# Refining a nanobody against an archaeal DNA methyltransferase

Target, methylated-DNA--[protein]-cysteine S-methyltransferase from Candidatus Altarchaeota (possibly one domain): MALESDLARYYNGRVVDFSGYELDLTYSTGFQKMVWRVVRKIPYGKTLTYREVAEALGMPKAARAVGNALNENPTPILIPCHRVVGSRDIGGFRGGSALKKRLLKLEGVL

Starting nanobody (VHH): QVQLVESGGGLVQVGGSLRLSCVVSGSASILLILGWYRQAPGKRREMVADIFLAGYTIYAGSVKGRFTISRDNAKKTSYLQMNNVKPEDTGVYYCRLEEFDDYWGQGTQVTVSS

Predicted structure:
């Protein structure tokens, strides 16, 4: 129910579904919104690559644009951009790669 | 003005089958993600299945192997084929469209009788 309570549960290693929380996307582009819709479907403890997200959008050549959109993510965790990785590495993250690694370890991916 | 209209709900016996349809009408859109959700009395609305524009599908664990989501882009329609239904499948089924905005249908009742 309360976002603060769910975040505390998440950071304590519990599986939490944040998809029910509304986001204020007033300043987001249409492309960004679509990227975030796809990314919010990635379950806890799972990942997609940037290419896989682009493919899900029906735009298989847009992986770099996906990465740029995720770098502008206004609400990490609620939009779980840490779950989008490169094919050979974890890729970048707005909060830095160390934070991304910690989130992936928390979820049991790493 | 996007509108989603569900049909195909009703009474079905345990172990039976039922097919739900959702027609999307209104402004042109790409129909990025079409989905089916359900809500039993006193419970949260839960995802049943999603199908992406590119054909990728996601199922709730409780329905995987029994339900199939599909889409017909020319008819702007999604389908949920429900096979081998169980009492716990009873609830109101809503179709959903996710793209720029989030749109929901009005819901159709599915009741599984023993």
């Amino acid at each position: 129910m309360a976002l603060e309570s769910d975040l505390a549960r998440y950071y304590n290693g519990r599986v939490v579904d944040f998809s029910g929380y509304e986001l204020d996307l007033t300043y987001s582009t249409g492309f960004q919104k679509m990227v975030w819709r796809v990314v919010r479907k990635i379950p806890y403890g799972k990942t997609l690559t940037y290419r896989e997200v682009a493919e899900a959008l029906g735009m298989p050549k847009a992986a770099r644009a996906v990465g740029n959109a995720l770098n502008e993510n206004p609400t990490p965790i609620l939009i779980p951009c840490h779950r989008v990785v490169g094919s050979r590495d974890i890729g970048g993250f707005r909060g830095g790669s160390a934070l991304k690694k910690r989130l992936l370890k928390l979820e049991g991916v790493l | 003005q996007v509108q989603l209209v569900e049909s195909g709900g009703g009474l079905v016996q345990v172990g039976g089958s039922l097919r739900l349809s959702c027609v999307v009408s209104g402004s042109a859109s790409i129909l990025l993600i079409l989905g089916w959700y359900r809500q039993a009395p006193g419970k949260r609305r839960e995802m049943v299945a999603d199908i992406f524009l590119a054909g990728y599908t996601i199922y709730a664990g409780s329905v995987k192997g029994r339900f199939t989501i599909s889409r017909d882009n020319a008819k702007k329609t999604s389908y949920l084929q429900m096979n081998n239904v169980k009492p716990e499948d009873t609830g109101v089924y809503y179709c959903r469209l996710e793209e720029f905005d989030d749109y929901w249908g009005q819901g159709t009742q599915v009741t599984v009788s023993s």

The site comprises target residues G30, K33, M34, R37, V38, K41, E55, A56 and L57 in helices, and I42, P43, L48, G58 and M59 in loops. Numbering is sequential along each chain, without an antibody scheme. All structures and binding effects here are computed, not measured, and may be mistaken.

Each step changes binder residues in the template, the best design so far, which is replaced only when a variant improves on it.

## Step 1

Q: Does L32F+D102L leave predicted binding better or worse?

A: Worse. In CDR1, F32 keeps leucine's contacts with target M34 and L57 and adds V38. In CDR3, L102 rests against target R37, which aspartate only grazed. However, binder E98 loses its salt bridge to R37, which may outweigh the added packing.

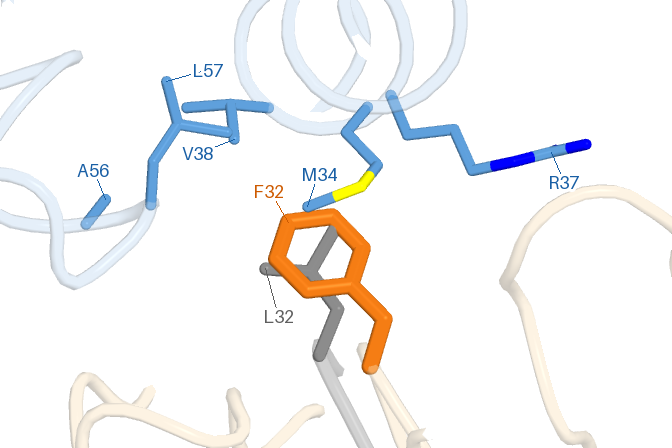
L32F near target M34, V38 and L57, with the old side chain gray, the new one orange and target residues blue. The close-ups each come from a single predicted structure, whose polar contacts are dashed; a bond that most other predictions lack is treated as absent in the text.

## Step 2

Q: Would L32V+F52H+D102Q strengthen the modelled grip?

A: No, it weakens it greatly, leaving no reliable placement. Valine shortens the side chain facing target M34 and L57, while histidine brings polarity to CDR2's contact with target V38, K41 and A56. Either could hurt, and the more peripheral D102Q is not cleared.

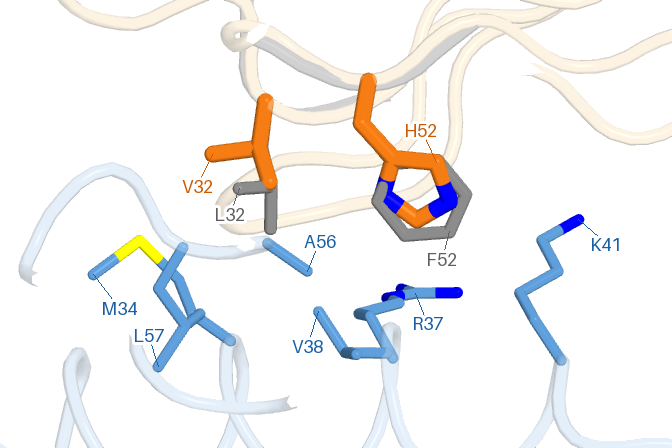
L32V and F52H overlaid on the template's pose, near target M34, V38, K41 and L57.

## Step 3

Q: Would A54G+I58L disrupt predicted binding?

A: No, it enhances it, and this variant becomes the template. Both changes are in CDR2. Where alanine leaned on target A56, G54 forms a backbone-to-backbone hydrogen bond, perhaps because glycine bends more freely. L58 settles against target K41, which isoleucine only brushed. Binder L32 also gains target V38, and binder L53 gains target G58.

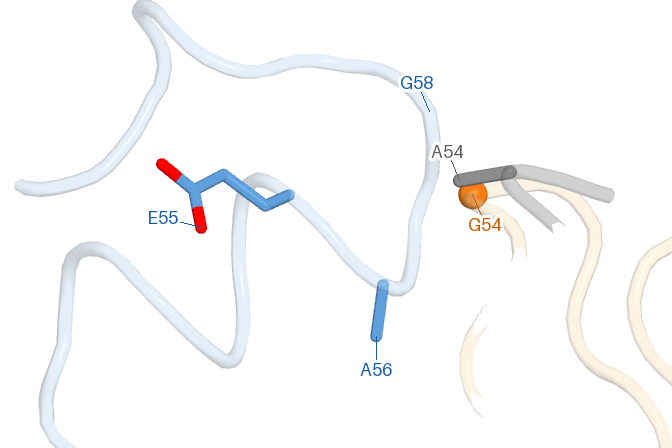
A54G beside target E55, A56 and G58.

## Step 4

Q: Gain, loss or no change in computed binding from F52Y+G54R?

A: A large loss, with no dependable docking. Tyrosine adds a hydroxyl to the ring lying against target V38, K41 and A56. Arginine adds bulk where glycine's backbone bonded to A56. Crowding is plausible at either position.

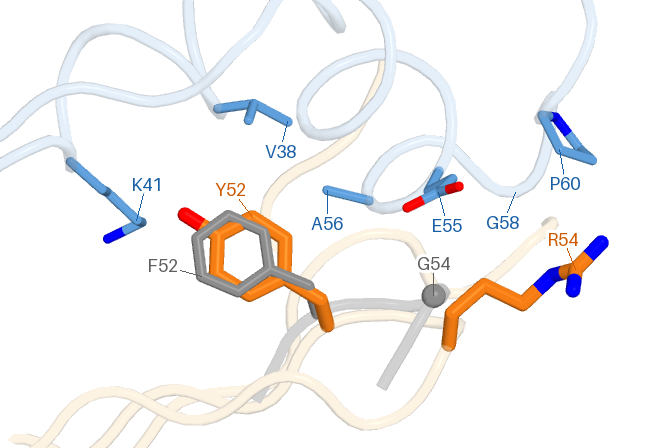
F52Y and G54R near target V38, K41, E55 and A56.

## Step 5

Q: Going by the predictions, would you keep L32Y+L58W or drop it?

A: Drop it; binding suffers. Y32 retains target M34 and L57 but gives up R37 and V38. W58 leaves target K41 for I42, P43 and L48, and binder I30 loses target M34. The larger rings seem to trade away central contacts.

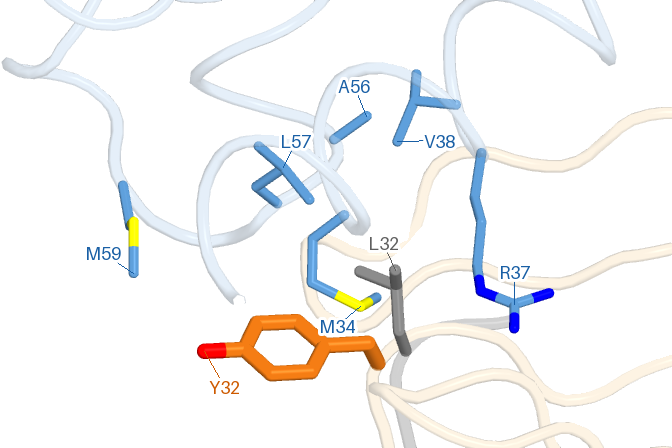
L32Y among target M34, R37, V38 and L57.

## Step 6

Q: Is binding expected to be better or worse with I30L+L32F?

A: Much worse. F32 keeps all of leucine's partners, but L30 in CDR1 scarcely reaches target M34, which isoleucine covered. Binder F100 also loses that methionine, and binder L53 loses target G58, although binder Y56 gains target L48. Poorer burial of the methionine may contribute.

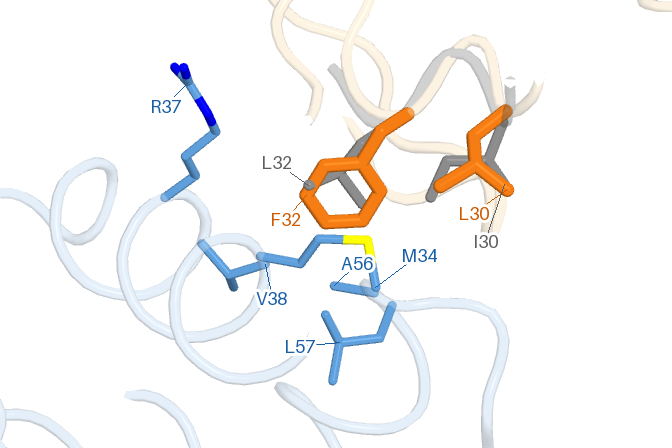
L32F and I30L near target M34, R37, V38 and L57.

## Step 7

Q: Would I30V+I33L+R96Q tighten the predicted hold?

A: No, it loosens it sharply, and the binder's position becomes uncertain. Replacing R96 in CDR3 removes a positive charge near target R37 and K41, which in principle should help. But the changes also reshape the CDR1 isoleucines that touch target M34, R37, V38 and K41, so the individual effects are unknown.

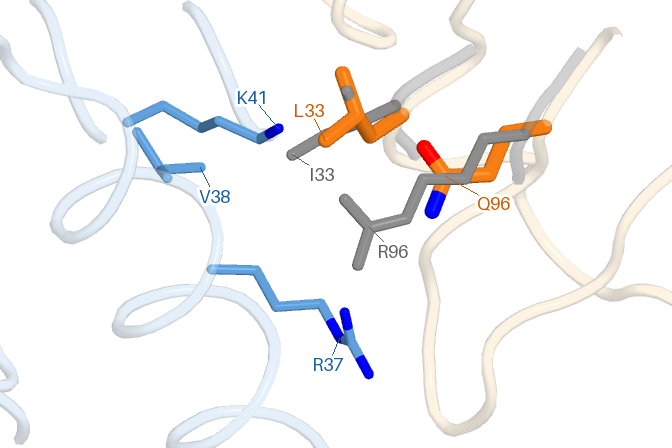
I33L and R96Q near target R37, V38 and K41.

## Step 8

Q: Would L58R+D101G disrupt binding in the model?

A: Yes, severely; no credible complex emerges. Arginine puts a positive charge where leucine lay against target K41, while glycine removes a negative CDR3 charge at the fringe of target R37. Both probably suit this basic patch poorly.

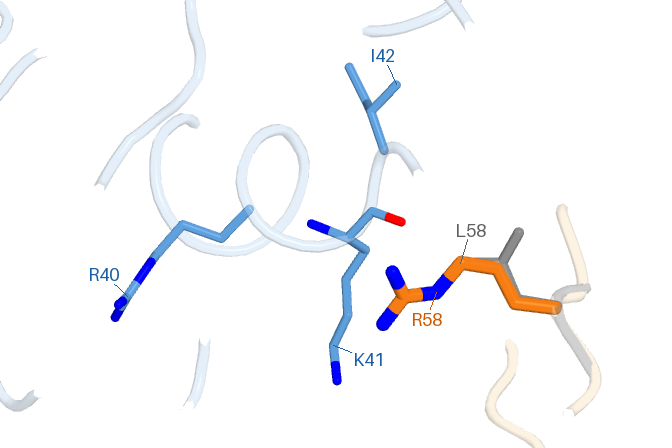
L58R overlaid on the template's pose, near target R40, K41 and I42.

## Step 9

Q: Is F52Y+G54A+D101V a predicted gain, a loss or neither?

A: A heavy loss, without a trustworthy binding position. Tyrosine again replaces the ring facing target V38, alanine may disturb the backbone bond to target A56, and valine removes an acid near target R37. Alanine at 54 was workable in the starting design, so it is unlikely to be the whole explanation.

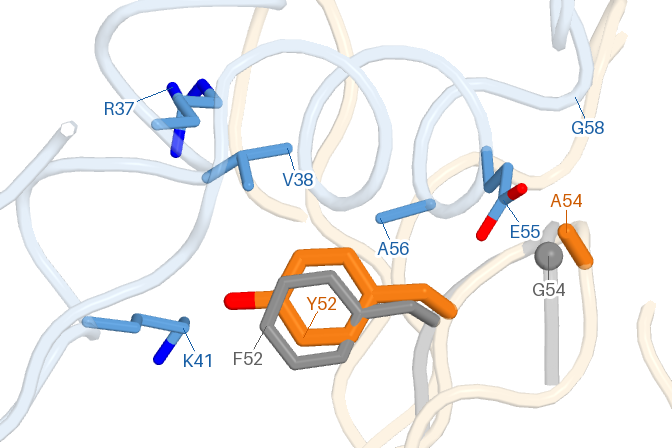
F52Y and G54A near target V38, K41 and A56.

## Step 10

Q: On computed binding, is E99S+F100L one to keep or drop?

A: Keep it; binding improves, making this the template. In CDR3, S99 preserves glutamate's backbone hydrogen bond to target R37, and L100 touches target G30 and M34 just as phenylalanine did. The unchanged contacts do not explain the gain.

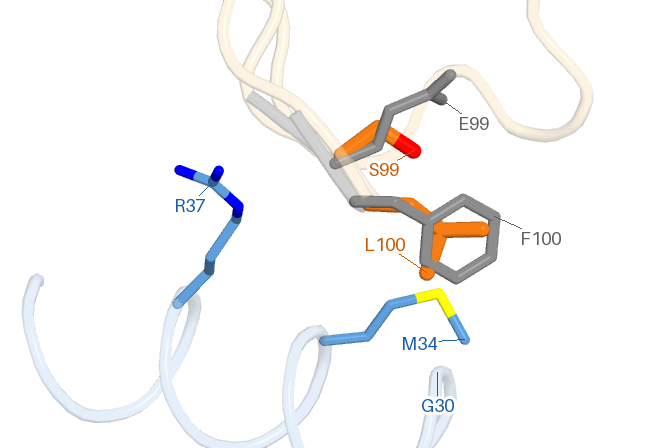
F100L and E99S beside target G30, M34 and R37.

## Step 11

Q: Does I33T+G54A+D101E make modelled binding better or worse?

A: Far worse, with no convincing fit. Threonine is smaller and more polar than the isoleucine lying along target R37 and K41, and alanine again replaces the glycine bonded to target A56. D101E conserves charge, so the other two changes are likelier suspects.

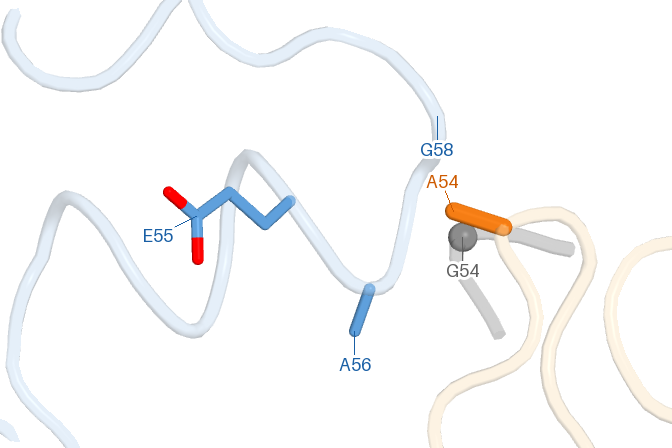
G54A beside target E55, A56 and G58.

## Step 12

Q: Is F52Y+E98A expected to strengthen the grip?

A: No, it weakens it drastically, and the docking is unresolved. Alanine cannot make the salt bridges from CDR3's E98 to target R37 and K41. Yet F52Y, facing target V38, also appears in earlier large losses, so the missing acid cannot take sole blame.

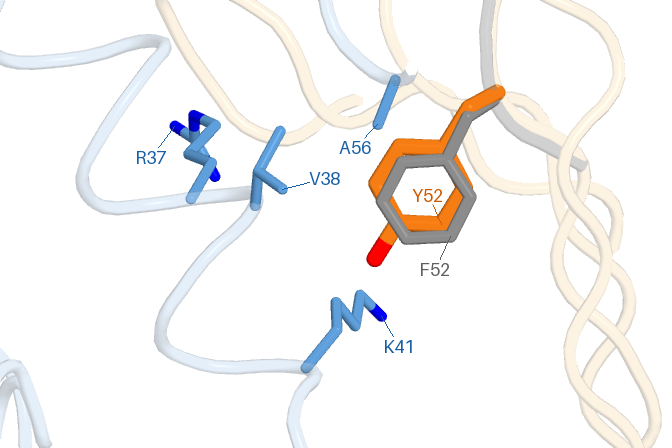
F52Y overlaid on the template's pose, near target R37, V38, K41 and A56.

## Step 13

Q: Would F52Q+L58S+R96G upset predicted binding?

A: Yes, badly, and no firm placement remains. Polar side chains replace two hydrophobic ones that flanked target K41. Removing R96's nearby like charge does not compensate, and glycine there might loosen the base of CDR3.

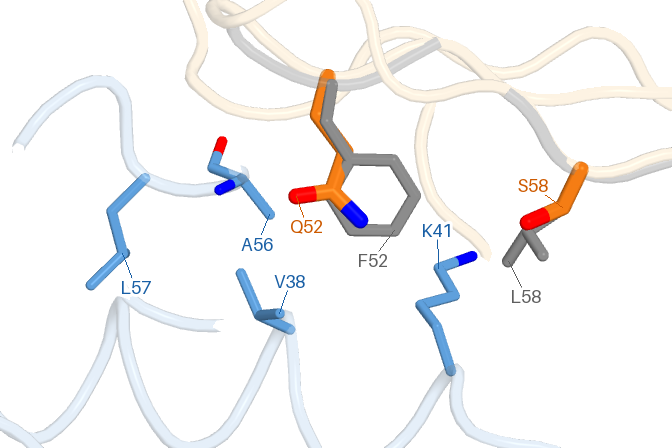
F52Q and L58S overlaid on the template's pose, near target V38, K41 and A56.

## Step 14

Q: Gain, loss or no change from L53I+G54S, as modelled?

A: Essentially no change, so the template stays. In CDR2, I53 keeps target L57 but loses G58. S54 touches target A56 without glycine's backbone bond, and binder L32 loses target V38. That hydrogen bond appears dispensable, at least alongside I53.

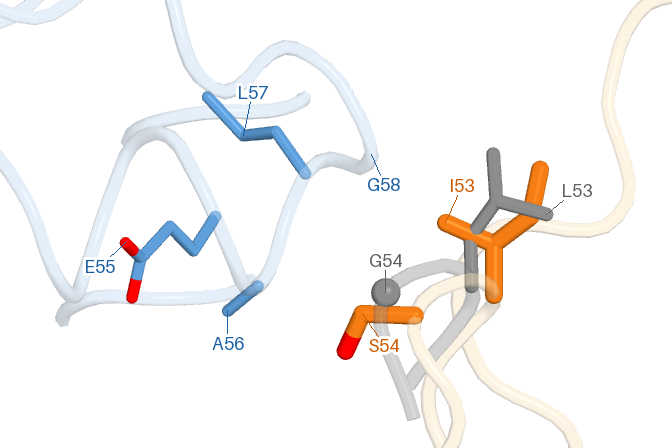
G54S and L53I beside target A56, L57 and G58.

## Step 15

Q: Do the predictions say to keep or drop A28P+L34M?

A: Either would do; binding hardly shifts, and the template is retained. Neither CDR1 position makes lasting contact with the target before or after, which probably explains the tolerance.

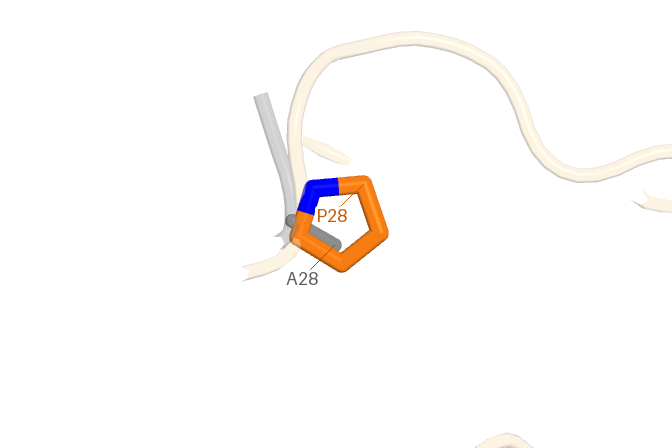
A28P, with no target residue close enough to draw.

## Step 16

Q: Does F52S+L53I+L100I leave computed binding better or worse?

A: Better, and it becomes the template. S52 gives up phenylalanine's contacts with target V38 and K41 but stays against A56 and hydrogen-bonds to its backbone. I53 keeps target L57 and loses G58, while I100 keeps target G30 and loses M34. Binder I33 gains target V38, and binder L58 gains target P43.

Serine's small size may permit a bond that tyrosine, histidine and glutamine cannot comfortably make, though no variant isolates it.

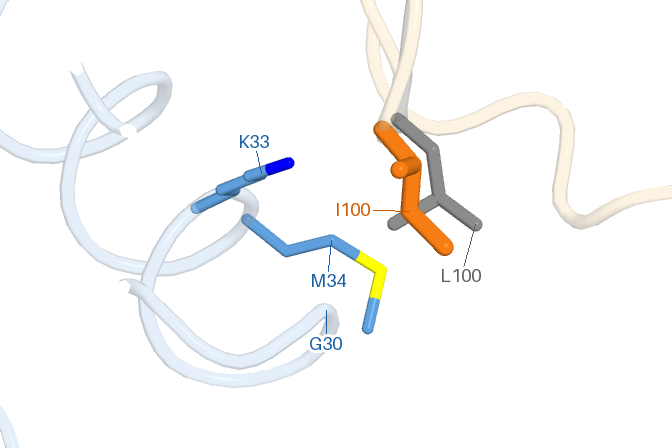
L100I near target G30, K33 and M34.

## Step 17

Q: Would L58S+S99Y strengthen the predicted grip?

A: No, it weakens it greatly, leaving the binder's orientation in doubt. Serine removes the leucine spanning target K41 and P43, and tyrosine adds bulk where binder S99's backbone bonds to target R37. L58S also features in step 13's loss, but either change could be responsible.

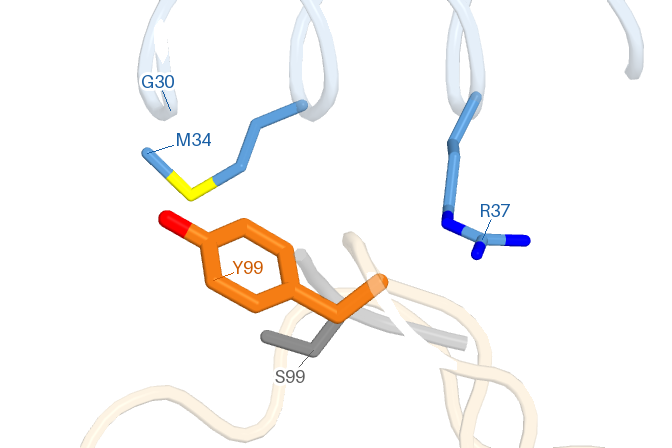
S99Y overlaid on the template's pose, near target G30, M34 and R37.

## What this target wants

The best design comes from step 16 and carries F52S+L53I+A54G+I58L+E99S+F100I. It is predicted to bind far better than the start, with a confidently modelled interface.

Final sequence: QVQLVESGGGLVQVGGSLRLSCVVSGSASILLILGWYRQAPGKRREMVADISIGGYTLYAGSVKGRFTISRDNAKKTSYLQMNNVKPEDTGVYYCRLESIDDYWGQGTQVTVSS

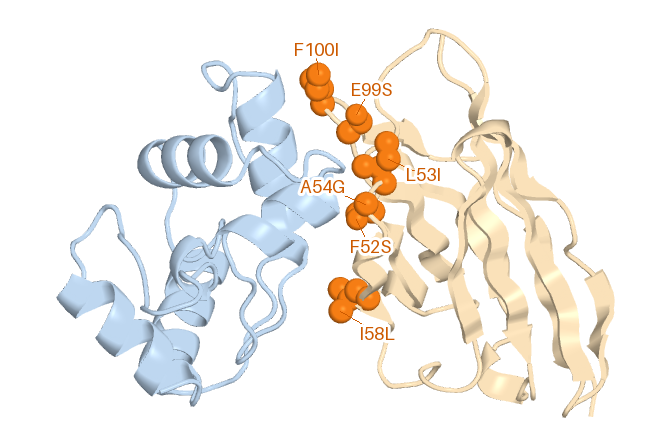
The final complex, with the target pale blue, the binder pale orange and side chains differing from the start as orange spheres.

The predictions favor aliphatic side chains at binder I30, L32 and I33 to cover target M34, R37, V38, K41 and L57. They also favor retaining polar partners for the target's positive charges: binder D50 and framework Y37 meet K41, E98 pairs with both R37 and K41, and S99's backbone bonds to R37.

In CDR2, small S52 and G54 hydrogen-bond to the backbone of target A56. Hydrophobic contacts surround them, with binder I53 on target L57, Y56 on L48 and A56, and L58 on K41 and P43. In CDR3, aliphatic I100 rests on target G30.

The predictions discourage aromatics at binder position 32, tyrosine, histidine or glutamine at 52, arginine at 54, and arginine, serine or tryptophan at 58. The same goes for disturbing I30, I33 or E98. Every step combines changes, so these preferences remain inferences about individual positions.